# Fitting a nanobody to a TACK group aspartic protease

This site on a clan AA aspartic protease from the TACK group posed a mixed chemical problem. Its loops and strands put aromatic and aliphatic side chains beside acidic ones, so a binder had to cover greasy surface without burying unpaired charges.

Target sequence: MGIRVRVRIVVGERSLETSALLNSGFESDEPDVCIPVALARRLGLWPPQEVRGEDAFTAGGEVTLYVLSAQARIQLLAGGEVKSEAACVLVVNPYVDEVLLSDYVMDELGVVALSFRRGLWRHASDPPSTVRESEKPEYW

Starting nanobody (VHH): QLQLVESGGGLVQAGGSMRLSCAASGSIANQNMGWHRQAPGKQRELVAAIGRRNTFYDDSVKGRFTISRDNTKNTVYLQMNSLKVEDTAVYYCARFDISRGFKLYWGQGTQVTVSS

A model of the two together, with the target as the first chain:
């Protein structure tokens, strides 16, 4: 099932909201947010106009990923409000059709998984008894 | 795990067409599938990918190749038109698994040779 949270991705004057999947298999030591090509296009980031030679790479030698140089922020939305915000690195993966959050971004946003099977989570700043439910998937 | 078997490769003259098939041993309905190719002396590269609602094409094949799927037959296709000698490669079907650390699972490959 998984845990999905509502986020807003902000790049300059552009932004959009979407559900994003917490993916424990998406480990990073950078604040990576993996996005579909369609979403990058909607933000005006596709195709990348300038990609330095090192900005496109194959993750684990298996898939070419396009690391975008645009400065981006990601906001966690809960209850119609911005709950937290972090700088992020947008990474386009031609294979994905929904937004994926790295474990780094999950920590930076303060997302605490309670049950992946039940789709339950809380924010680190929530009162101790607060339990939040997963959002529905949003595909691009 | 899900087995992938490619077919449809062979010899074709430049300017010709060919369709590759990738038969999966189980459901592909919610799977992210793709075709990669590896030319002699080169690294394997993504050619095209297909998800639930989206497709992706490498710039070198846009307008010439079409990826498609038939979920009732658990089969992915690559229609290759206007073939060029530089399209010569072993073509591999792949399944991308988001849930297991961004892993690709490969078929055995099928040779495509484009003669001038």
């Amino acid at each position: 099932m998984g845990i999905r949270v509502r986020v807003r991705i902000v790049v300059g004057e552009r932004s959009l909201e979407t559900s994003a999947l917490l993916n424990s298999g998406f480990e990073s030591d950078e604040p990576d947010v993996c996005i579909p090509v369609a979403l990058a296009r909607r933000l005006g980031l596709w195709p990348p106009q300038e990609v330095r030679g090192e900005d496109a790479f194959t993750a684990g030698g298996e898939v070419t990923l396009y690391v975008l140089s645009a400065q981006a922020r990601i906001q966690l939305l809960a209850g119609g409000e911005v709950k937290s915000e972090a700088a992020c690195v947008l990474v386009v993966n031609p294979y994905v059709d929904e937004v994926l959050l790295s474990d780094y971004v999950m920590d930076e946003l303060g997302v605490v998984a309670l049950s992946f099977r039940r789709g339950l989570w809380r924010h680190a700043s929530d009162p101790p008894s607060t339990v939040r439910e997963s959002e529905k998937p949003e595909y691009w | 795990q899900l087995q992938l078997v490619e077919s449809g490769g062979g010899l074709v003259q430049a300017g010709g067409s060919m369709r590759l098939s990738c038969a999966a041993s189980g459901s592909i309905a919610n799977q992210n599938m793709g075709w990669h190719r590896q030319a002699p002396g080169k690294q394997r590269e993504l050619v095209a990918a297909i998800g639930r609602r989206n497709t992706f094409y490498d710039d070198s094949v846009k307008g010439r190749f079409t990826i498609s799927r038939d979920n009732t037959k658990n089969t992915v296709y690559l229609q290759m038109n206007s073939l060029k000698v530089e399209d010569t490669a072993v073509y591999y079907c792949a399944r991308f698994d988001i849930s297991r650390g961004f892993k690709l699972y490969w078929g055995q490959g099928t040779q495509v040779t484009v003669s001038s």

All structures and binding effects here were predictions from modelled interfaces, not measurements. Numbering is sequential along each chain rather than by an antibody scheme.

At the start, the binder's N32, H36, L46, A49, F96 and L104 surrounded target Y95. CDR2 reached target P94 and D97, while CDR3 extended to target N23, F26 and L100. Each step mutated the running best nanobody, and mutations were carried forward only where stated.

## The flanks of the target's Y95 loop

Step 1 was K103N, at a CDR3 lysine with no steady target contact. With it swapped in, the nanobody ended up a weaker predicted binder. The variant could not be placed reliably on the target, and the contacts did not explain why.

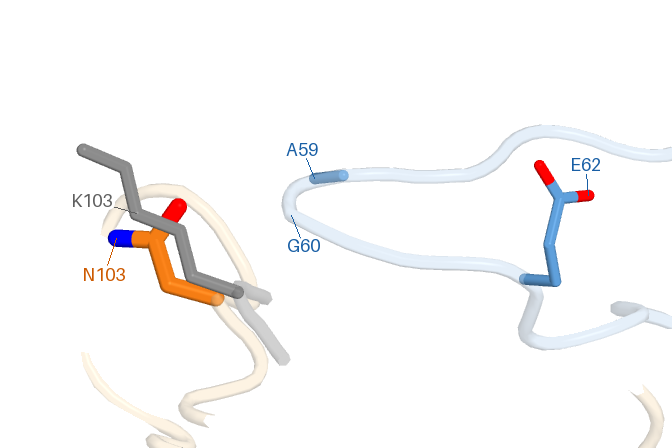
Binder K103N near target A59, G60 and E62, with the old side chain gray, the new one orange and target residues blue. The close-ups each come from a single predicted structure, whose polar contacts are dashed; some don't hold up in repeat predictions, and the text doesn't count them.

Step 2, F56H+F96T+K103N, repeated that mutation and replaced two phenylalanines: F56 in CDR2, which lay on target P94, and F96 in CDR3, which touched target V63, Y95 and V96. The substitutions sharply reduced predicted affinity. No dependable binding mode emerged, perhaps because smaller, more polar residues covered these hydrophobic surfaces poorly.

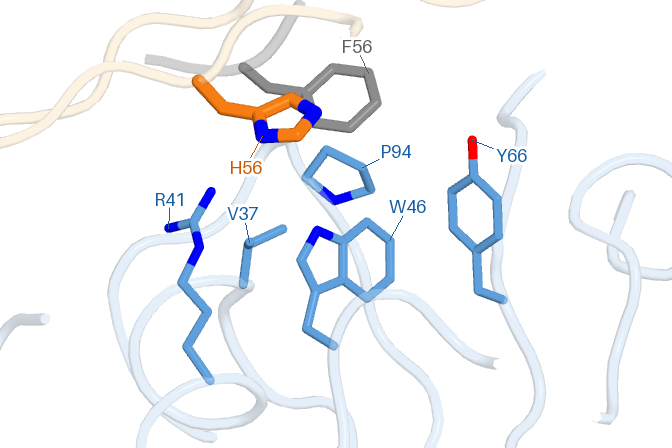
Binder F56H with target V37, W46 and P94.

Step 3 was G34S+R52I+F96Y. G34 in CDR1 had grazed target Y95, R52 in CDR2 had met target D97 and Y139, and F96 had covered target V63, Y95 and V96. As for this trio, the binder was predicted to bind far worse. Its placement was uncertain; the added hydroxyls may have crowded target Y95.

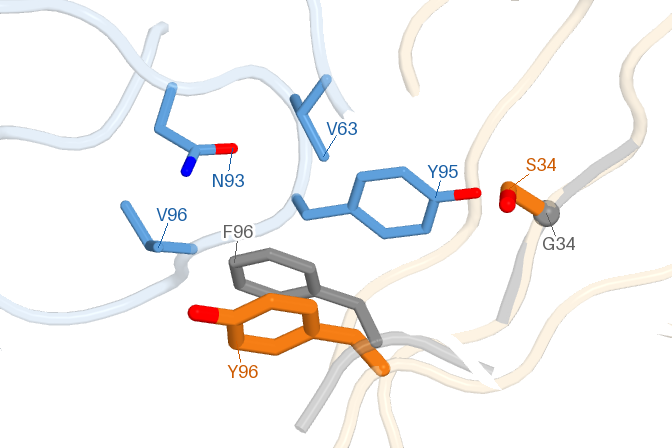
Binder F96Y+G34S, overlaid on the earlier pose, with target V63, N93, Y95 and V96.

Step 4, R52E, reversed the charge of the arginine that formed a salt bridge with target D97 and leaned on target Y139. The computed result for binding was a gain over the running best, and R52E was kept. E52 made no lasting contact, but the binder's R53 took over both partners, and its F56 reached target W46. The neighboring arginine may have been better placed to serve that acid.

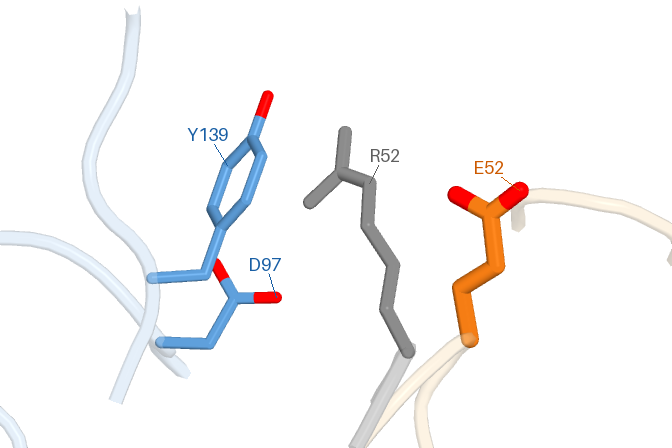
Binder R52E with target D97 and Y139.

## The hydrophobic patches at target F26 and P94

Step 5, F96L+I98L+F102Y, altered CDR3, where F96 touched target V63 and Y95, I98 made a backbone hydrogen bond to target N23, and F102 rested against target F26, C34 and L100. Owing to these mutations, the modelled complex weakened greatly and had no clear arrangement. Losing a ring at 96 or bringing a hydroxyl into a greasy patch could have been responsible.

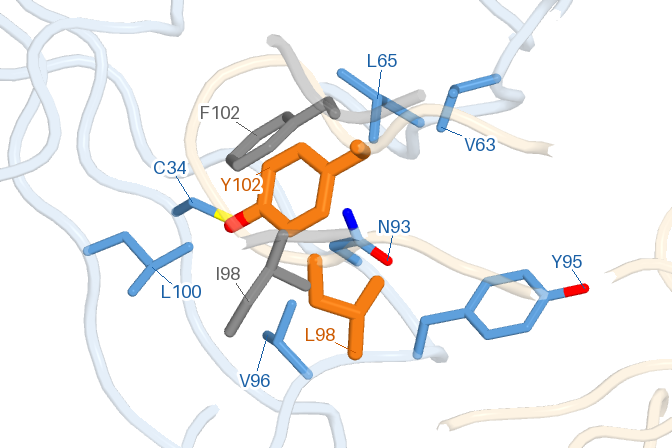
Binder F102Y+I98L, overlaid on the earlier pose, with target C34, L65, V96 and L100.

Step 6, R53G+F102G, removed the side chain serving target D97 and Y139 and the ring on target F26, C34 and L100. With both glycines in, the nanobody became a much weaker predicted binder. It had no trustworthy pose, plausibly because two anchors were gone and both loops were more flexible.

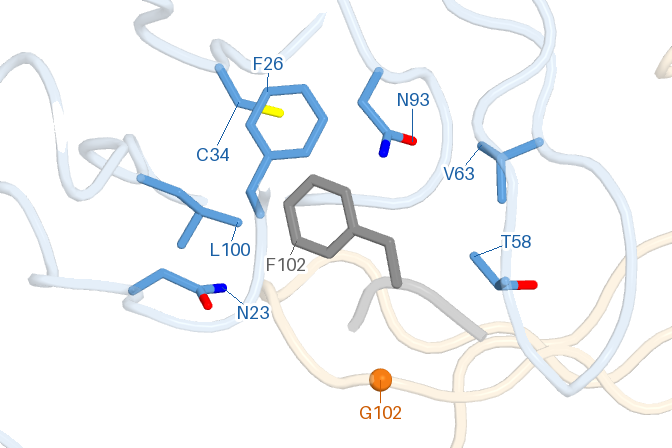
Binder F102G, overlaid on the earlier pose, with target N23, F26, C34 and L100.

Step 7, N32Q+F56P, changed a CDR1 contact with target Y95 and the ring lying on target V37, W46 and P94. The pair greatly reduced predicted affinity and left the binding geometry unresolved. Proline may have both uncovered that patch and distorted the CDR2 backbone.

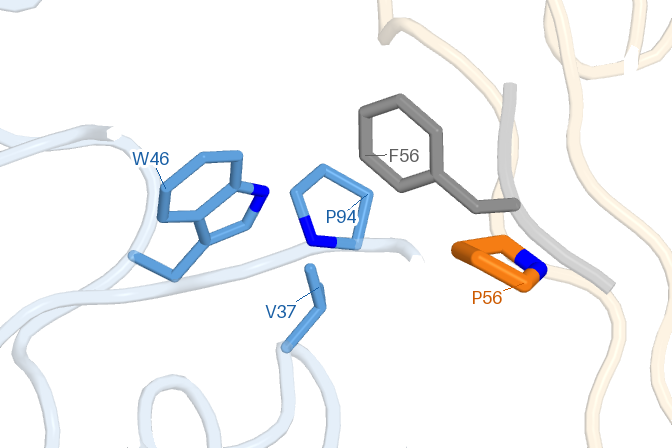
Binder F56P with target V37, W46 and P94.

## Target Y95 and its acidic neighbors

Step 8 was N54S+F96L; N54 in CDR2 had touched target D97, and F96 target V63 and Y95. For this pair, the binder was expected to bind worse. L96 retained only target Y95, and S54 merely brushed target D97 and W140. Binder R44 gained a salt bridge to target E62, but R53 lost its own to target D97. Both smaller side chains probably fitted more loosely.

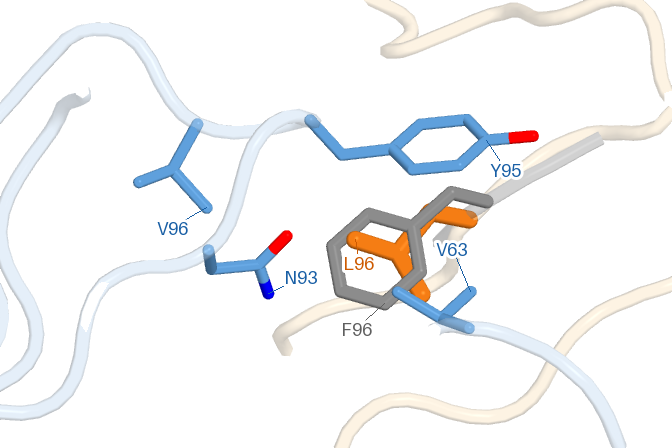
Binder F96L with target V63, N93, Y95 and V96.

Step 9, N32F+R53G+F96Y, changed two residues that touched target Y95, along with the arginine paired with target D97. Predicted binding showed a large loss relative to the running best. No reliable complex was found; the missing charge and the hydroxyl at 96 were both plausible causes.

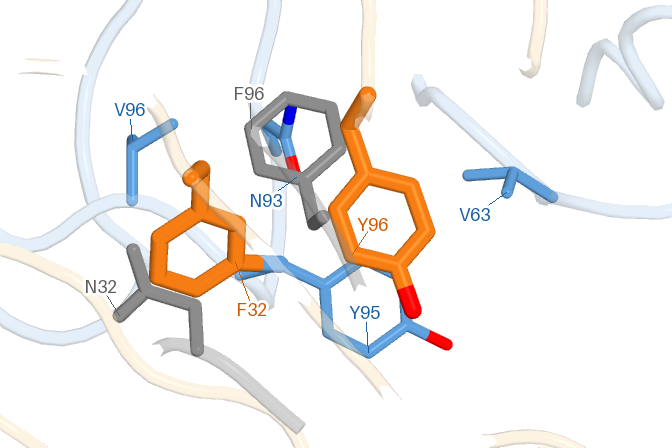
Binder F96Y+N32F with target V63, Y95 and V96.

Step 10, N32R+N54S, replaced the asparagines lying against target Y95 and D97, respectively. Owing to the pair, the modelled complex weakened. R32 formed salt bridges with target D97 and E98, but R53 lost its bridge, S54 made only glancing contact, and F56 left target W46. The two arginines may have competed for one acid.

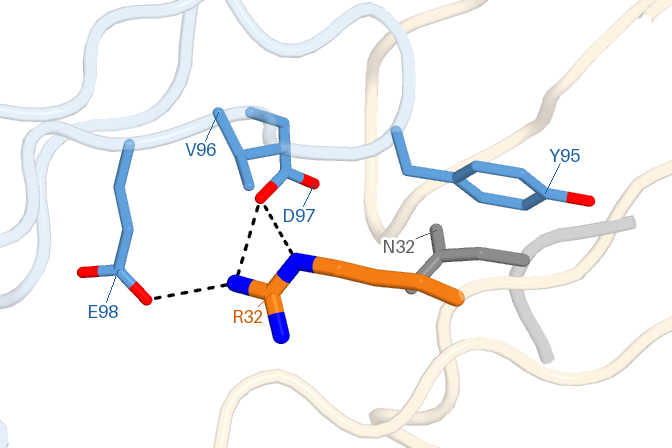
Binder N32R with target Y95, D97 and E98.

Step 11 was N32Y+I98L+S99G. N32 had touched target Y95, I98 had hydrogen-bonded through its backbone to target N23, and S99 had no regular partner. With these swapped in, the nanobody ended up a stronger predicted binder, and all three were kept. Y32 spanned target Y95, V96 and D97, hydrogen-bonding to the last. L98 kept its bond and added packing against target L100, G99 stayed free, and N54 gained a hydrogen bond to the backbone of target Y95. Broader coverage likely helped, though no single mutation could be credited.

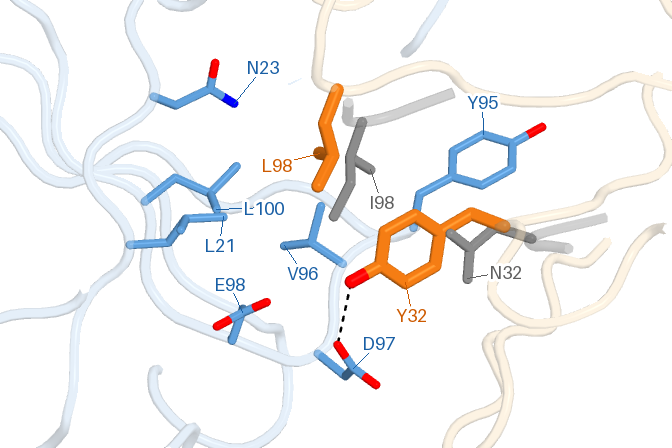
Binder I98L+N32Y with target N23, Y95, V96, D97 and L100.

## The surface beside target N23

Step 12, R100P+F102W, changed a CDR3 arginine without a steady partner and the ring then touching target F26 and L100. The substitutions enhanced predicted affinity and were carried forward. W102 covered target F26, C34, L65 and L100 and hydrogen-bonded to target N23, while P100 just grazed target G25. The indole's larger face and NH donor probably suited this greasy patch with its polar edge, although proline may also have steadied the loop.

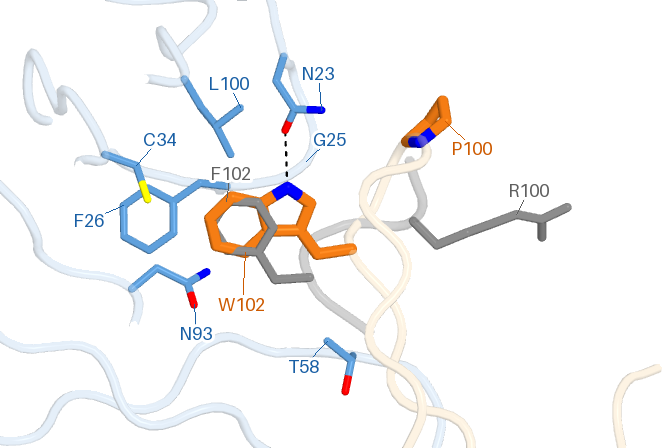
Binder F102W+R100P with target N23, G25, F26, C34 and L100.

## Where CDR1 and CDR3 meet the target

Step 13 was Q31E+Y32R+N54S. Q31 had no stable contact, Y32 covered target Y95 through D97, and N54 engaged target Y95 and D97. As for this set, the binder was predicted to bind worse. E31 stayed unengaged, R32 touched only target Y95, and S54 scarcely reached target D97. The lost packing and hydrogen bonds probably accounted for it.

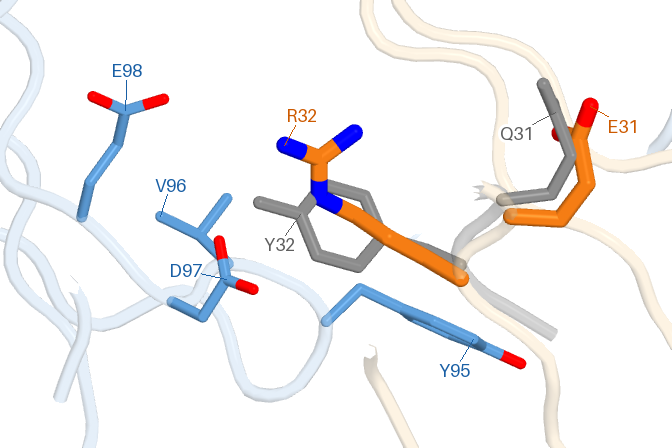
Binder Y32R+Q31E with target Y95, V96, D97 and E98.

Step 14, Y32D+L98P, replaced the same tyrosine and the leucine touching target N23 and L100. The computed result was a large loss of binding against the running best. D32 hardly met target Y95, and P98 kept the backbone bond but left target L100. The binder's N54 and W102 also lost their hydrogen bonds. Repulsion from target D97 and a reshaped CDR3 were both plausible.

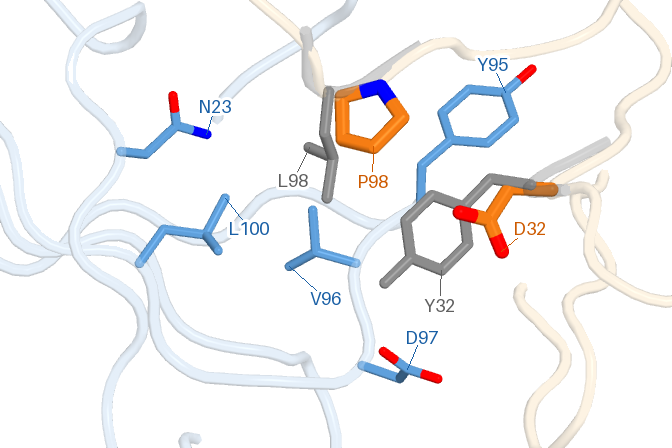
Binder Y32D+L98P with target N23, Y95, D97 and L100.

Step 15 was Y32F+M33L+L104M. Y32 had hydrogen-bonded to target D97, M33 had skimmed target Y95, and L104 in CDR3 had lain against target E62, V63 and Y95. With these mutations, the modelled complex held about as before, and the running best stood. All three positions kept their packing or light contact, and the hydrogen bond disappeared, suggesting that the ring at 32 mattered more than its hydroxyl.

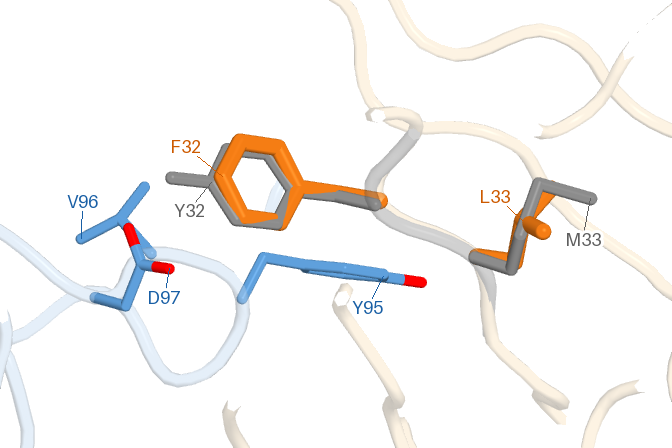
Binder Y32F+M33L with target Y95, V96 and D97.

Step 16, L104I, changed only the leucine on target E62, V63 and Y95. With isoleucine in, the nanobody was predicted to bind much like the running best, which was retained. I104 touched only target V63, so the other contacts at this position apparently contributed little.

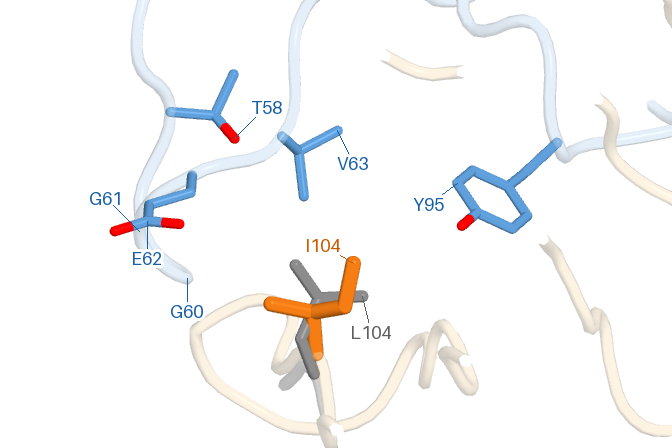
Binder L104I with target E62, V63 and Y95.

## The interface as a whole

The best design came from step 12, carried N32Y+R52E+I98L+S99G+R100P+F102W, and was predicted to bind far better than the start, with a confidently modelled interface.

Its sequence: QLQLVESGGGLVQAGGSMRLSCAASGSIANQYMGWHRQAPGKQRELVAAIGERNTFYDDSVKGRFTISRDNTKNTVYLQMNSLKVEDTAVYYCARFDLGPGWKLYWGQGTQVTVSS

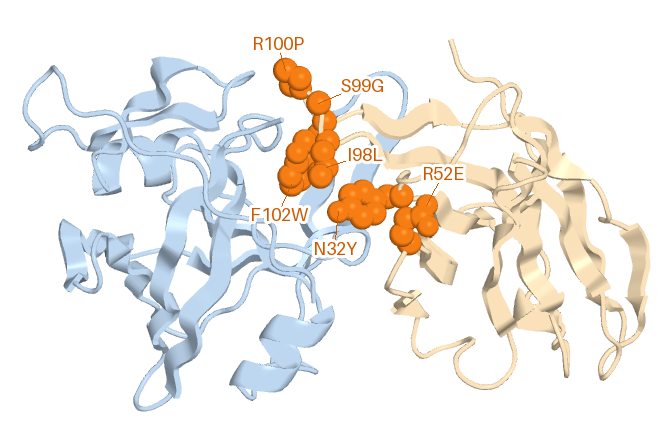
The whole final complex, with the target pale blue, the binder pale orange and side chains that differ from the start as orange spheres.

The predictions favored enclosing target Y95 with an aromatic ring at binder position 32 and phenylalanine at 96, supported by framework H36, L46 and A49, which were never varied. In CDR2, they favored R53 and N54 at target D97, glutamate over arginine at 52, and F56 on target V37 and P94. In CDR3, the preferred design set L98 and W102 against target N23 and the hydrophobic patch around target L100, while position 104 accepted leucine, isoleucine or methionine.

The predictions disfavored K103N, as well as variants that replaced F96 or F56, stripped the side chain from 53 or 102, shortened N54 to serine, put proline at 98, or placed a charge at 32. Apart from K103N, these appeared only in combinations, so their individual costs remained uncertain. Overall, the modelled target preferred broad aromatic packing, edged with hydrogen bonds and one well-placed salt bridge.